Reading a nanobody's grip on a bacterial regulator, one swap at a time

The target is a transcriptional regulator of the y4mF family from Providencia, and the chain shown may be one domain of it. The binder is a nanobody, a single antibody domain that reaches its target with three loops, CDR1 to CDR3. Both chains are numbered sequentially as shown.

Target sequence: MKIIEIQNQKNIPLSHYVGQLIRKARIQNGITGTELAKQVYLSQQQISRYERGQTGFQLDVLLRLLSALNMNESEMKAFFSHVVEQTEKLPEGIKAYSEDYFK

Starting nanobody: QVQLVESGGGLAQAGGSLRLSCAASGRTFDIAAMAWFRQPPGKEREFVAAGITKNGKTYYADSVKGRFTISRDNAKNTVYLQMNSLKPEDTAVYYCAASKLSPFLEAEFFSYWGQGTQVTVSS

The two are predicted to dock like this:
């Protein structure tokens, strides 16, 4: 099994980090980007853009992705807790992106 | 909130078998995955096998596929690693780990770790 490295989170945007997590979860579930796209009513190109961090996540889209990747409610809570912990380690973390996002 | 204790390590000869156990105690209700990792001498820790609590699905590293089997005894809150056809390359400290988040099998996603048990396979 190929392990996707996420060790350099300090200097990447939140959407890029979350995209990496989505890609890892998809690969771990053994499904293609095309299969995931069908489950969440998106195109393969849109899945690729999310996974590479080239677009921000709407909350409802993110929750559909997590559900399609077999996360139940408890696991979704753990996922968001993990993401929040990672943003606390970023020098220009969620505060910077939140300000830009709402422009 | 979860403690993991490994046992069953020791010395084996190539071609032999060992069975590792990992007893979980504490707040085990929200554990989504349990896994075995190993650290060979002078190498980084690597994934060996995992089991997903909710669906029983198992995953194996390519190097152990077909030789190792992960299983669980829910009554004892214990996870096992049956290691058959052992090779000298299997020599390592074996760690039990548990995660609240099942689809990620990298070590950084495991919140709970045992102290490790030595497995040595002689040629």
């Amino acid at each position: 099994m190929k392990i996707i490295e996420i060790q350099n989170q300090k200097n990447i945007p939140l959407s890029h980090y979350v995209g990496q997590l989505i890609r890892k979860a998809r690969i771990q579930n053994g499904i293609t980007g095309t299969e995931l796209a069908k489950q969440v009513y998106l195109s393969q190109q849109q899945i690729s853009r999310y996974e590479r961090g080239q677009t921000g996540f709407q909350l409802d889209v993110l929750l559909r992705l997590l559900s399609a990747l077999n996360m139940n409610e408890s696991e979704m809570k753990a996922f968001f807790s993990h993401v929040v912990e990672q943003t606390e380690k970023l020098p220009e973390g969620i505060k910077a992106y939140s300000e830009d996002y709402f422009k | 909130q979860v403690q993991l204790v490994e046992s069953g390590g020791g010395l084996a000869q190539a071609g032999g078998s060992l069975r590792l156990s990992c007893a979980a105690s504490g707040r085990t209700f929200d554990i989504a995955a349990m896994a075995w990792f190993r650290q060979p001498p002078g190498k980084e820790r690597e994934f060996v096998a995992a089991g997903i609590t909710k669906n029983g699905k198992t995953y194996y590293a390519d190097s152990v596929k077909g030789r190792f089997t992960i299983s669980r005894d829910n009554a004892k809150n214990t996870v096992y690693l049956q290691m058959n056809s052992l090779k000298p390359e299997d020599t390592a400290v074996y760690y039990c780990a548990a995660s609240k988040l099942s689809p990620f099998l990298e070590a950084e996603f495991f919140s709970y770790w045992g102290q490790g048990t030595q497995v040595t396979v002689s040629s």

The site lies on two parts of the target. One is a helical stretch with Leu21, Lys24, Ala25 and Gln28. The other runs from a loop at Met71 into a helix with Glu75, Ala78, Phe79 and His82. It is a greasy surface edged with charge. In the starting model, the binder's CDR3 covered most of it: Leu101, Pro103, Phe104 and Phe109 lay on greasy patches, Ser102 hydrogen-bonded to Glu75, and Glu106 paired with Lys24. From CDR2, Lys54 formed a salt bridge with Glu75.

Structures and binding verdicts alike were computed, the verdicts from scores of the predicted interfaces; nothing was measured, and real binding remains unknown.

1. The first design carried one swap, F104I, in the middle of CDR3. Phe104 had lain against the target's Leu21, Lys24, Ala25, Met71 and Phe79. Binding was predicted to be about the same, so the starting nanobody remained the best design so far. Ile104 kept only Leu21 and Ala25, while the binder's Tyr59 gained a hydrogen bond to the backbone of Gln28. That new bond may have offset the lost packing.

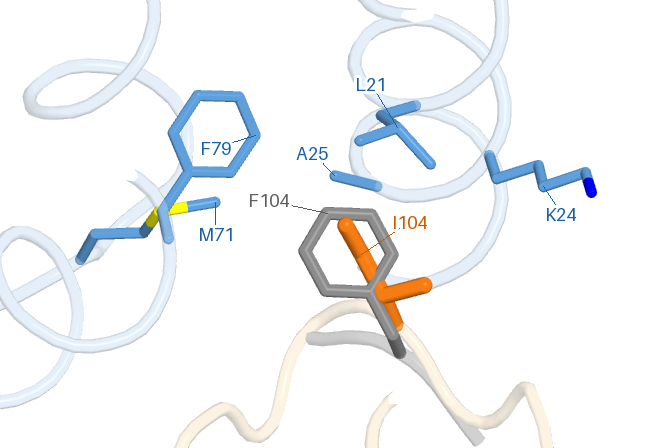
F104I, with the old side chain in gray, the new one in orange, and target residues Leu21, Lys24, Ala25, Met71 and Phe79 in blue. Dashes in these pictures mark polar contacts in a single prediction; the description keeps to bonds found in a majority of the models.

2. The next design changed the same residue, again from the starting nanobody: F104V. The side chain being replaced was the same broad ring, touching the same five target residues. This swap was predicted to impair binding, and it was set aside. The model gave no trustworthy placement for Val104. Valine is smaller than isoleucine as well as phenylalanine, and was probably too small to cover this patch.

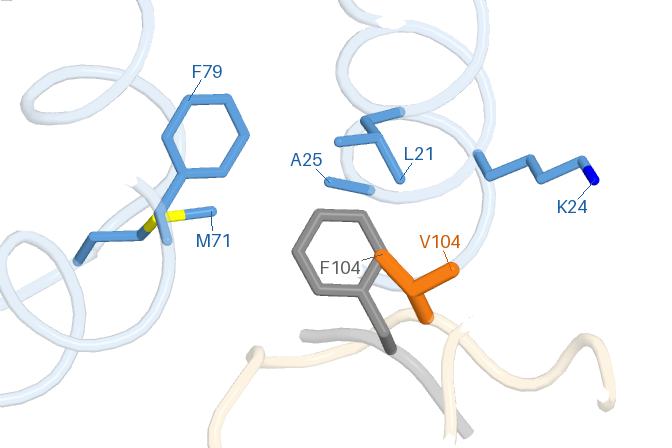
F104V, drawn with target residues Leu21, Lys24, Ala25, Met71 and Phe79.

3. Two neighbors changed together here: L101K and S102N. Leu101 had packed against the target's Met71, Glu75, Ala78 and Phe79, and Ser102 had hydrogen-bonded to Glu75 through both its backbone and its side chain. The pair was predicted to impair binding, and the starting nanobody stayed in front. Neither new residue could be placed with confidence. A likely cost was putting lysine's charge where a greasy side chain had covered Ala78 and Phe79, though the pair cannot separate the two effects.

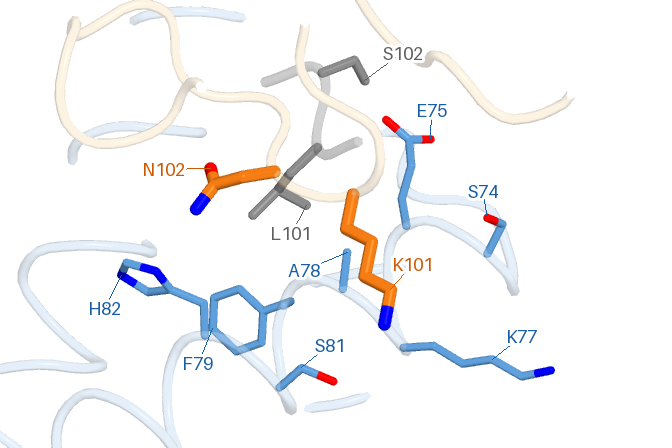
L101K and S102N laid onto the earlier design's pose, with Ser74, Glu75, Lys77, Ala78, Phe79, Ser81 and His82 of the target.

4. Three CDR3 swaps came next: S102I, F104W and E106Y. They replaced the serine bonded to Glu75, the ring over the Leu21 and Met71 patch, and a glutamate that both packed on Lys24 and formed a salt bridge with it. Together they were predicted to impair binding, so none was kept. The model was unsure of all three new side chains. Tyrosine carries no negative charge to pair with Lys24, which may be part of the loss, but no single swap can be blamed.

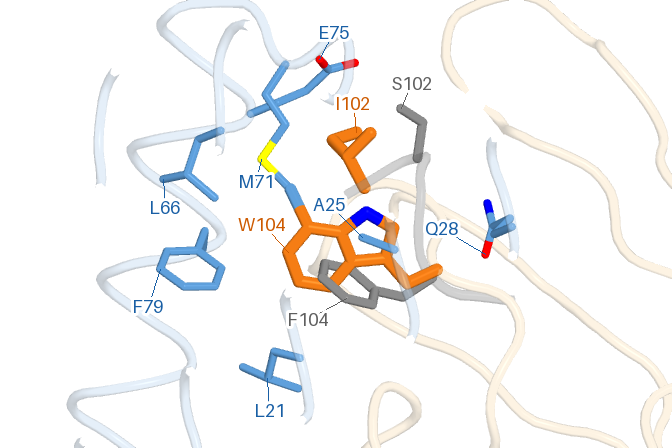
F104W and S102I, drawn with target residues Leu21, Ala25, Gln28, Leu66, Met71, Glu75 and Phe79.

5. This design made a single swap, P103S. Pro103 had packed on the target's Ala25 and Met71, close to the polar side chain of Asn29. The swap was predicted to improve binding; the design became the best so far, and Ser103 was carried forward. Ser103 still touched Ala25 and now hydrogen-bonded to Asn29. Elsewhere, Tyr59 bonded to Gln28 and Lys100 packed on Ala78, while Leu101 lost Met71 and Glu106 lost its packing on Lys24. Serine's hydroxyl, which proline lacks, probably suited this polar edge.

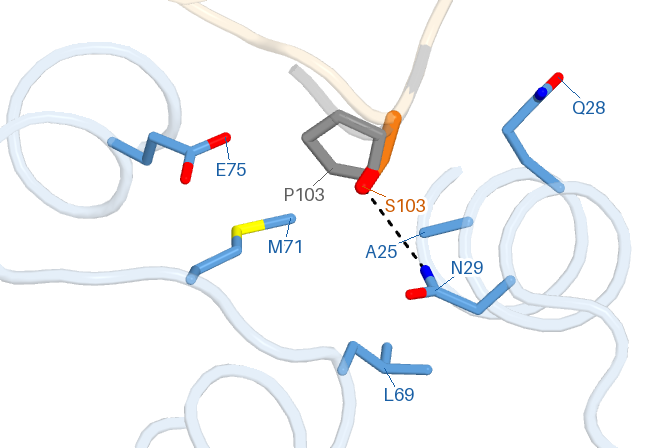
P103S, drawn with target residues Ala25, Gln28, Asn29, Leu69, Met71 and Glu75.

6. Three swaps were added to Ser103: K54N, K100E and F104Y. Lys54 had bridged to Glu75 and hydrogen-bonded to the backbone of Asn70, Lys100 had packed on Ala78, and Phe104 had covered its five-residue patch. The set was predicted to improve binding, and all three swaps were carried forward in the new best design. Asn54 made no lasting contact, and Glu100 only grazed Glu75 and Ala78. Tyr104 held Leu21, Lys24, Ala25 and Met71, and its side chain hydrogen-bonded to the backbone of Leu21. Asp30 also bonded to Ser74, and Glu106 packed on Lys24 again. Tyrosine's mix of ring and hydroxyl may have helped, but the three swaps were never separated.

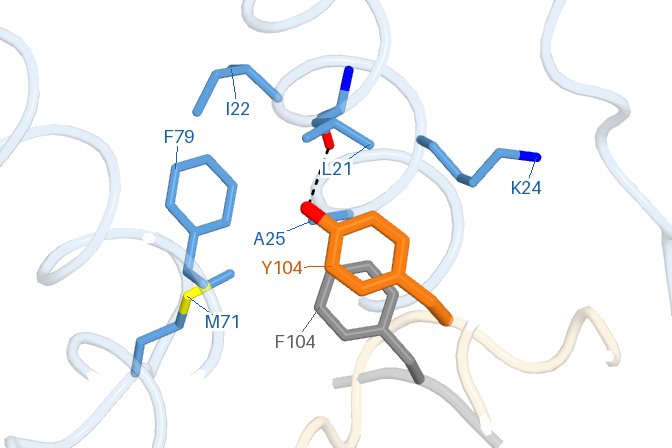
F104Y, drawn with target residues Leu21, Ile22, Lys24, Ala25, Met71 and Phe79.

7. Two of the kept positions changed again: S103N and Y104F. Ser103 had touched Ala25 and bonded to Asn29; Tyr104 had combined broad packing with its bond to the Leu21 backbone. The double swap was predicted to impair binding, and the best design so far stood. Yet Asn103 kept the old contacts and added Met71 and the Leu69 backbone, Phe104 regained Phe79, and Glu108 bonded to Tyr17. The contacts gained do not explain the result; the lost hydroxyl at 104 is one possible reason.

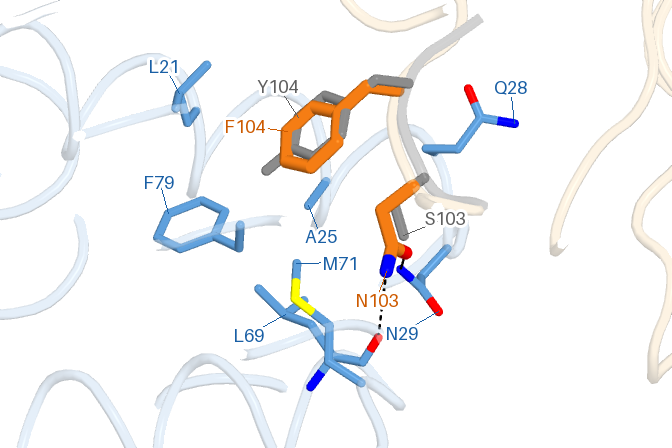
Y104F and S103N, drawn with target residues Leu21, Ala25, Gln28, Asn29, Leu69, Met71 and Phe79.

8. A lone swap followed, S102Y. Ser102 was a small residue holding the target's Glu75 by both backbone and side chain. This change was predicted to impair binding by a wide margin, and Ser102 stayed. No dependable position emerged for Tyr102. Tyrosine also has a hydroxyl, so size is the likelier problem: the large ring probably did not fit where serine did.

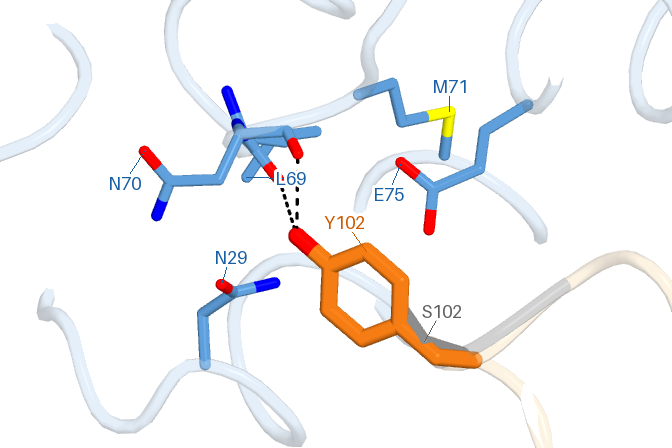
S102Y, drawn with target residues Asn29, Leu69, Asn70, Met71 and Glu75.

9. Three CDR3 swaps were combined: E100N, S103H and F109Y. Glu100 had only grazed the target, Ser103 had bonded to Asn29, and Phe109 had packed on Ile6, Leu21 and His82. Predicted binding was strongly impaired, so the best design did not change. His103 covered Ala25, Asn70 and Met71 but lost the Asn29 bond. Tyr109 traded Ile6 for Lys24, and Leu101 reached His82. Meanwhile Ser102 lost its backbone bond to Glu75, and Glu106 its packing on Lys24. The larger residue at 103 may have disturbed its neighbor, though the set leaves that open.

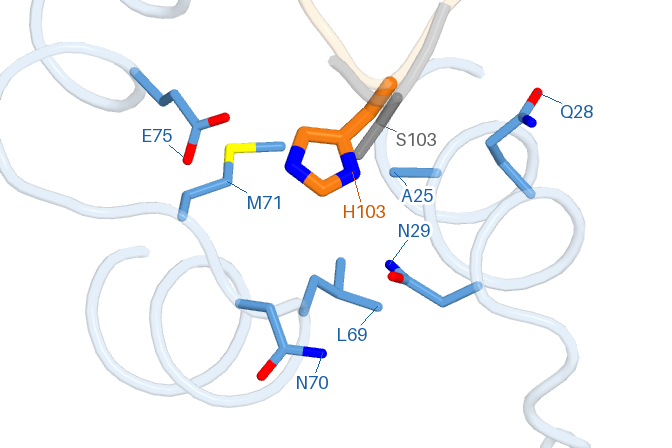
S103H, drawn with target residues Ala25, Gln28, Asn29, Leu69, Asn70, Met71 and Glu75.

10. This design paired Y104F with E108D. Tyr104 had its packing and its bond to the Leu21 backbone, while Glu108 had no steady contact with the target. The pair was predicted to impair binding severely, and Tyr104 and Glu108 were retained. Neither new side chain was placed reliably. Phenylalanine cannot make tyrosine's hydrogen bond, which is a plausible cause, but E108D was never tested alone.

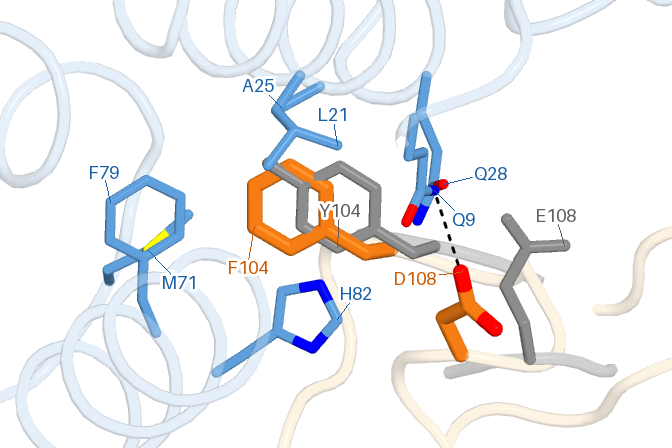
Y104F and E108D, drawn with target residues Gln9, Leu21, Ala25, Gln28, Met71, Phe79 and His82.

11. Only one residue changed here: F109L, near the end of CDR3. Phe109 had packed on the target's Ile6, Leu21 and His82. The swap was predicted to impair binding, and Phe109 was kept. Leu109 touched the same three residues, so the list of contacts does not account for the drop. Leucine is smaller and has no aromatic ring, and it may simply have covered them less well.

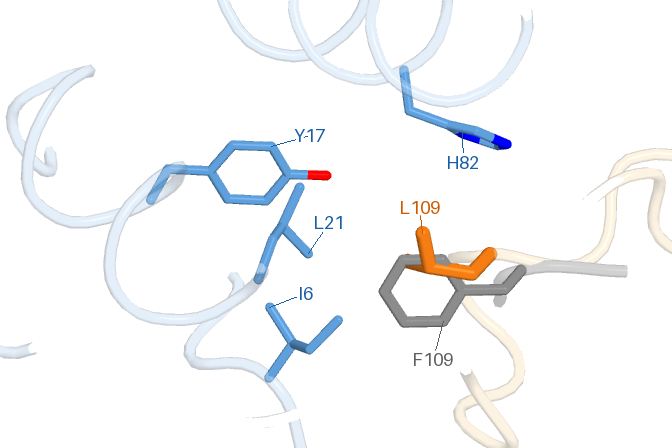
F109L, drawn with target residues Ile6, Tyr17, Leu21 and His82.

12. One swap in CDR1 met one in CDR3: D30H and L101K. Asp30 had hydrogen-bonded to Ser74, and Leu101 had packed on Ala78 and Phe79. Together they were predicted to impair binding by a large margin, leaving the best design as it was. The model could not settle either side chain. Lysine's charge was again a poor match for the greasy Ala78 and Phe79, a probable but unisolated cause.

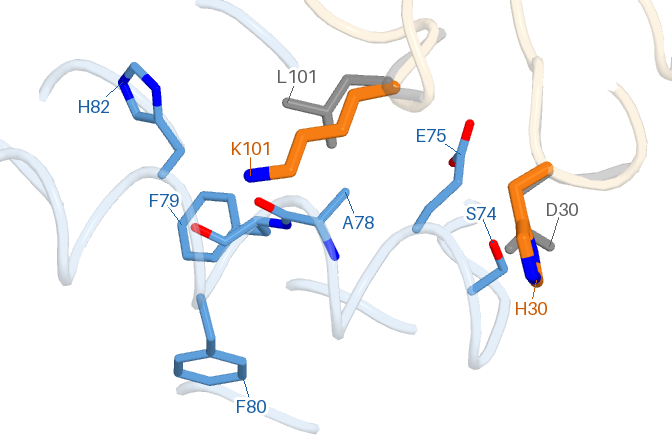
L101K and D30H laid onto the earlier design's pose, with Ser74, Glu75, Ala78, Phe79, Phe80 and His82 of the target.

13. The next pair was F29S in CDR1 and S111K at the end of CDR3. Neither Phe29 nor Ser111 had a steady contact with the target. The two swaps were predicted to improve binding, and both were carried forward in a new best design. Ser29 and Lys111 made no steady contact either, so the interface offers no explanation, and credit cannot be divided between them.

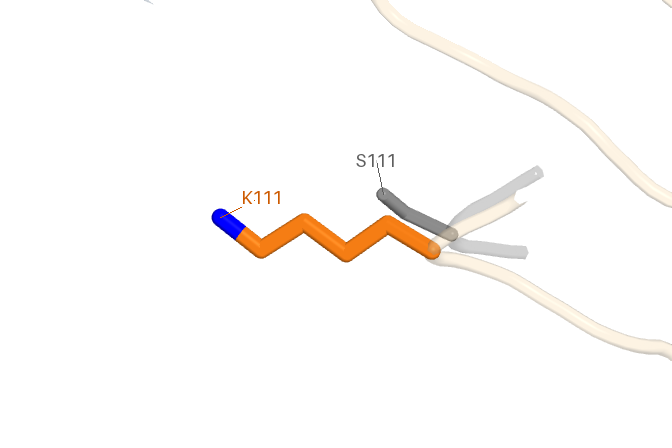
S111K, with no target residue close enough to be drawn.

14. Built on that design, the next one combined S103K with F109H. Ser103 had touched Ala25 and bonded to Asn29, while Phe109 now packed on Leu21 and His82. Binding was predicted to be greatly impaired, and both swaps were dropped. Neither side chain had a credible placement. Histidine is more polar than phenylalanine, so it was probably a weaker partner for Leu21, but lysine may have contributed too.

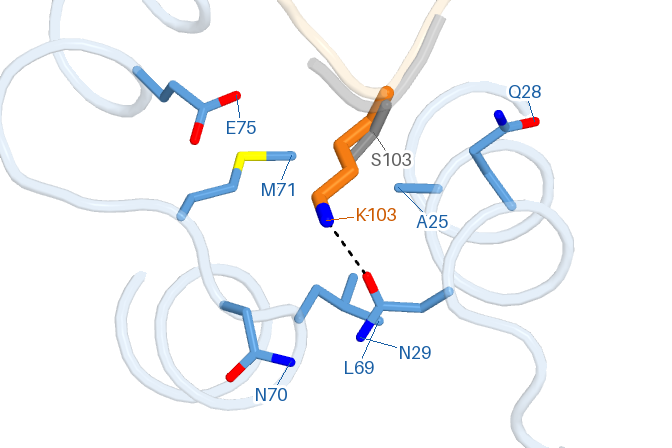
S103K, drawn with target residues Ala25, Gln28, Asn29, Leu69, Asn70, Met71 and Glu75.

15. S103K returned, this time with L101F. Leu101 had covered Ala78 and Phe79, and Ser103 had its usual hold on Ala25 and Asn29. The pair was predicted to impair binding heavily, and the best design so far held its place. Locally, contacts grew: Phe101 added His82, and Lys103 added Asn70 and Met71 while still bonding to Asn29. In CDR1, however, Asp30 lost Ser74 and Ala32 lost Glu75. Two bulkier side chains may have pushed the loops off their earlier fit.

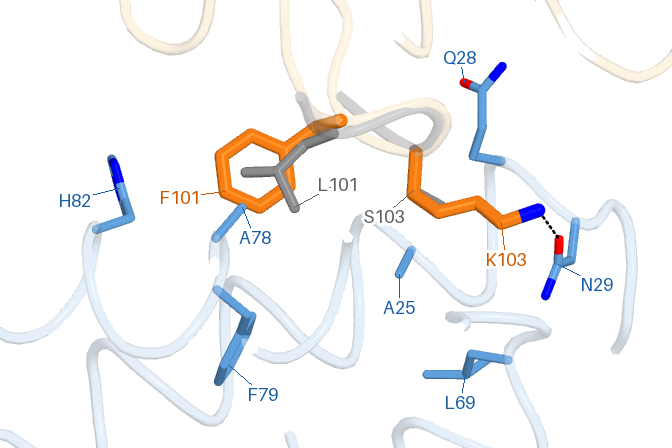
S103K and L101F, drawn with target residues Ala25, Gln28, Asn29, Leu69, Ala78, Phe79 and His82.

16. Here the swaps were E100M and L105V. Glu100 had grazed Glu75 and Ala78, and Leu105 had packed on Gln28. The pair was predicted to impair binding, so neither was adopted. Met100 made the same faint contacts as before, while Val105 now merely brushed Gln28. Valine's shorter side chain is a reasonable suspect, though the two swaps were not separated.

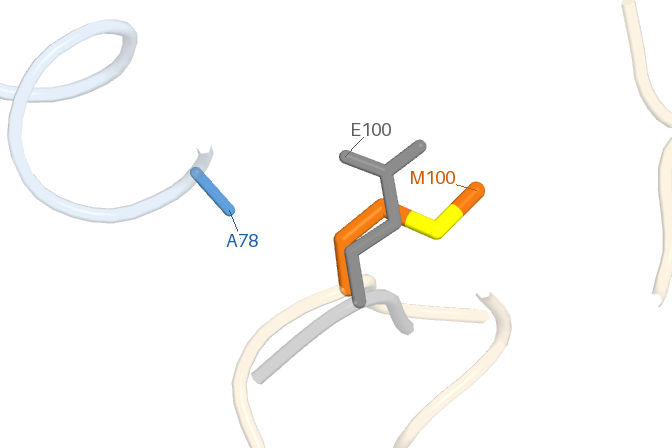
E100M, drawn with target residue Ala78.

17. Three greasy positions changed at once: L101Q, L105F and F109Y. Leu101 had packed on Ala78 and Phe79, Leu105 on Gln28, and Phe109 on Leu21 and His82. The trio was predicted to impair binding drastically, and it was rejected. None of the new side chains settled into a believable position. Polar glutamine probably suited the patch at Ala78 and Phe79 poorly, but the blame cannot be assigned to one swap.

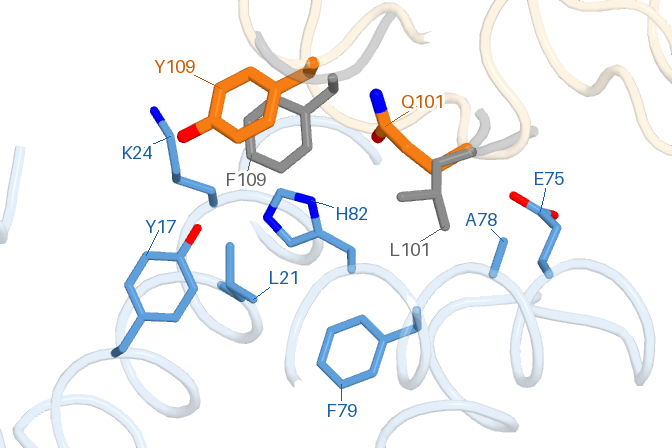
F109Y and L101Q laid onto the earlier design's pose, with Tyr17, Leu21, Lys24, Glu75, Ala78, Phe79 and His82 of the target.

The overall best was therefore the design that added F29S and S111K to P103S, K54N, K100E and F104Y. Its predicted binding was far better than that of the starting nanobody, and its interface was modelled with moderate confidence.

Final nanobody: QVQLVESGGGLAQAGGSLRLSCAASGRTSDIAAMAWFRQPPGKEREFVAAGITNNGKTYYADSVKGRFTISRDNAKNTVYLQMNSLKPEDTAVYYCAASELSSYLEAEFFKYWGQGTQVTVSS

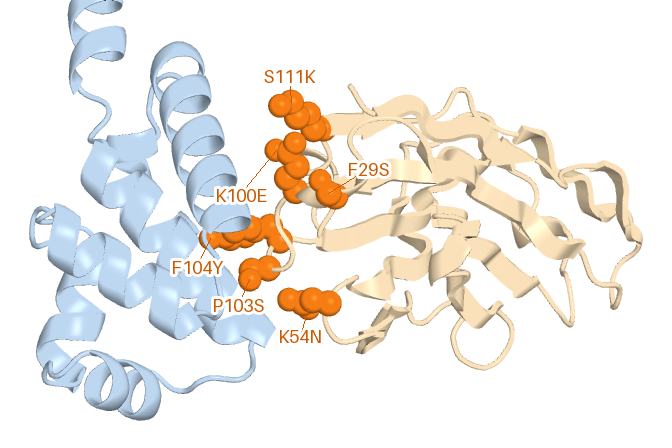
The whole final complex, with the target in pale blue, the binder in pale orange, and the side chains that differ from the start as orange spheres.

What did this target want from a binder? The predictions favored a CDR3 that covered the greasy patches and met the polar groups at their edges. At 104 they favored a broad aromatic side chain, preferably tyrosine, which could also bond to the Leu21 backbone; valine was too little, although isoleucine held level in the starting nanobody. At 109, phenylalanine did best: leucine alone was worse, and tyrosine and histidine appeared only in losing combinations. At 101, leucine suited Ala78 and Phe79, and the sets carrying lysine, glutamine or phenylalanine there all lost.

Small serines served best at 102, facing Glu75, and at 103, beside Asn29. Tyrosine at 102 was costly by itself, and larger residues at 103 fared badly in every set. Leu105 on Gln28 and Glu106 opposite Lys24 also looked worth keeping, on thinner evidence. Asp30, Ala32 and Tyr59 added support from CDR1 and CDR2. The salt bridge from Lys54 seemed dispensable, since a set that gave it up still improved. The things to avoid were charge over the greasy patch, bulk at the serines, and trust in contact counts alone: some designs touched more of the target and were still predicted to bind worse.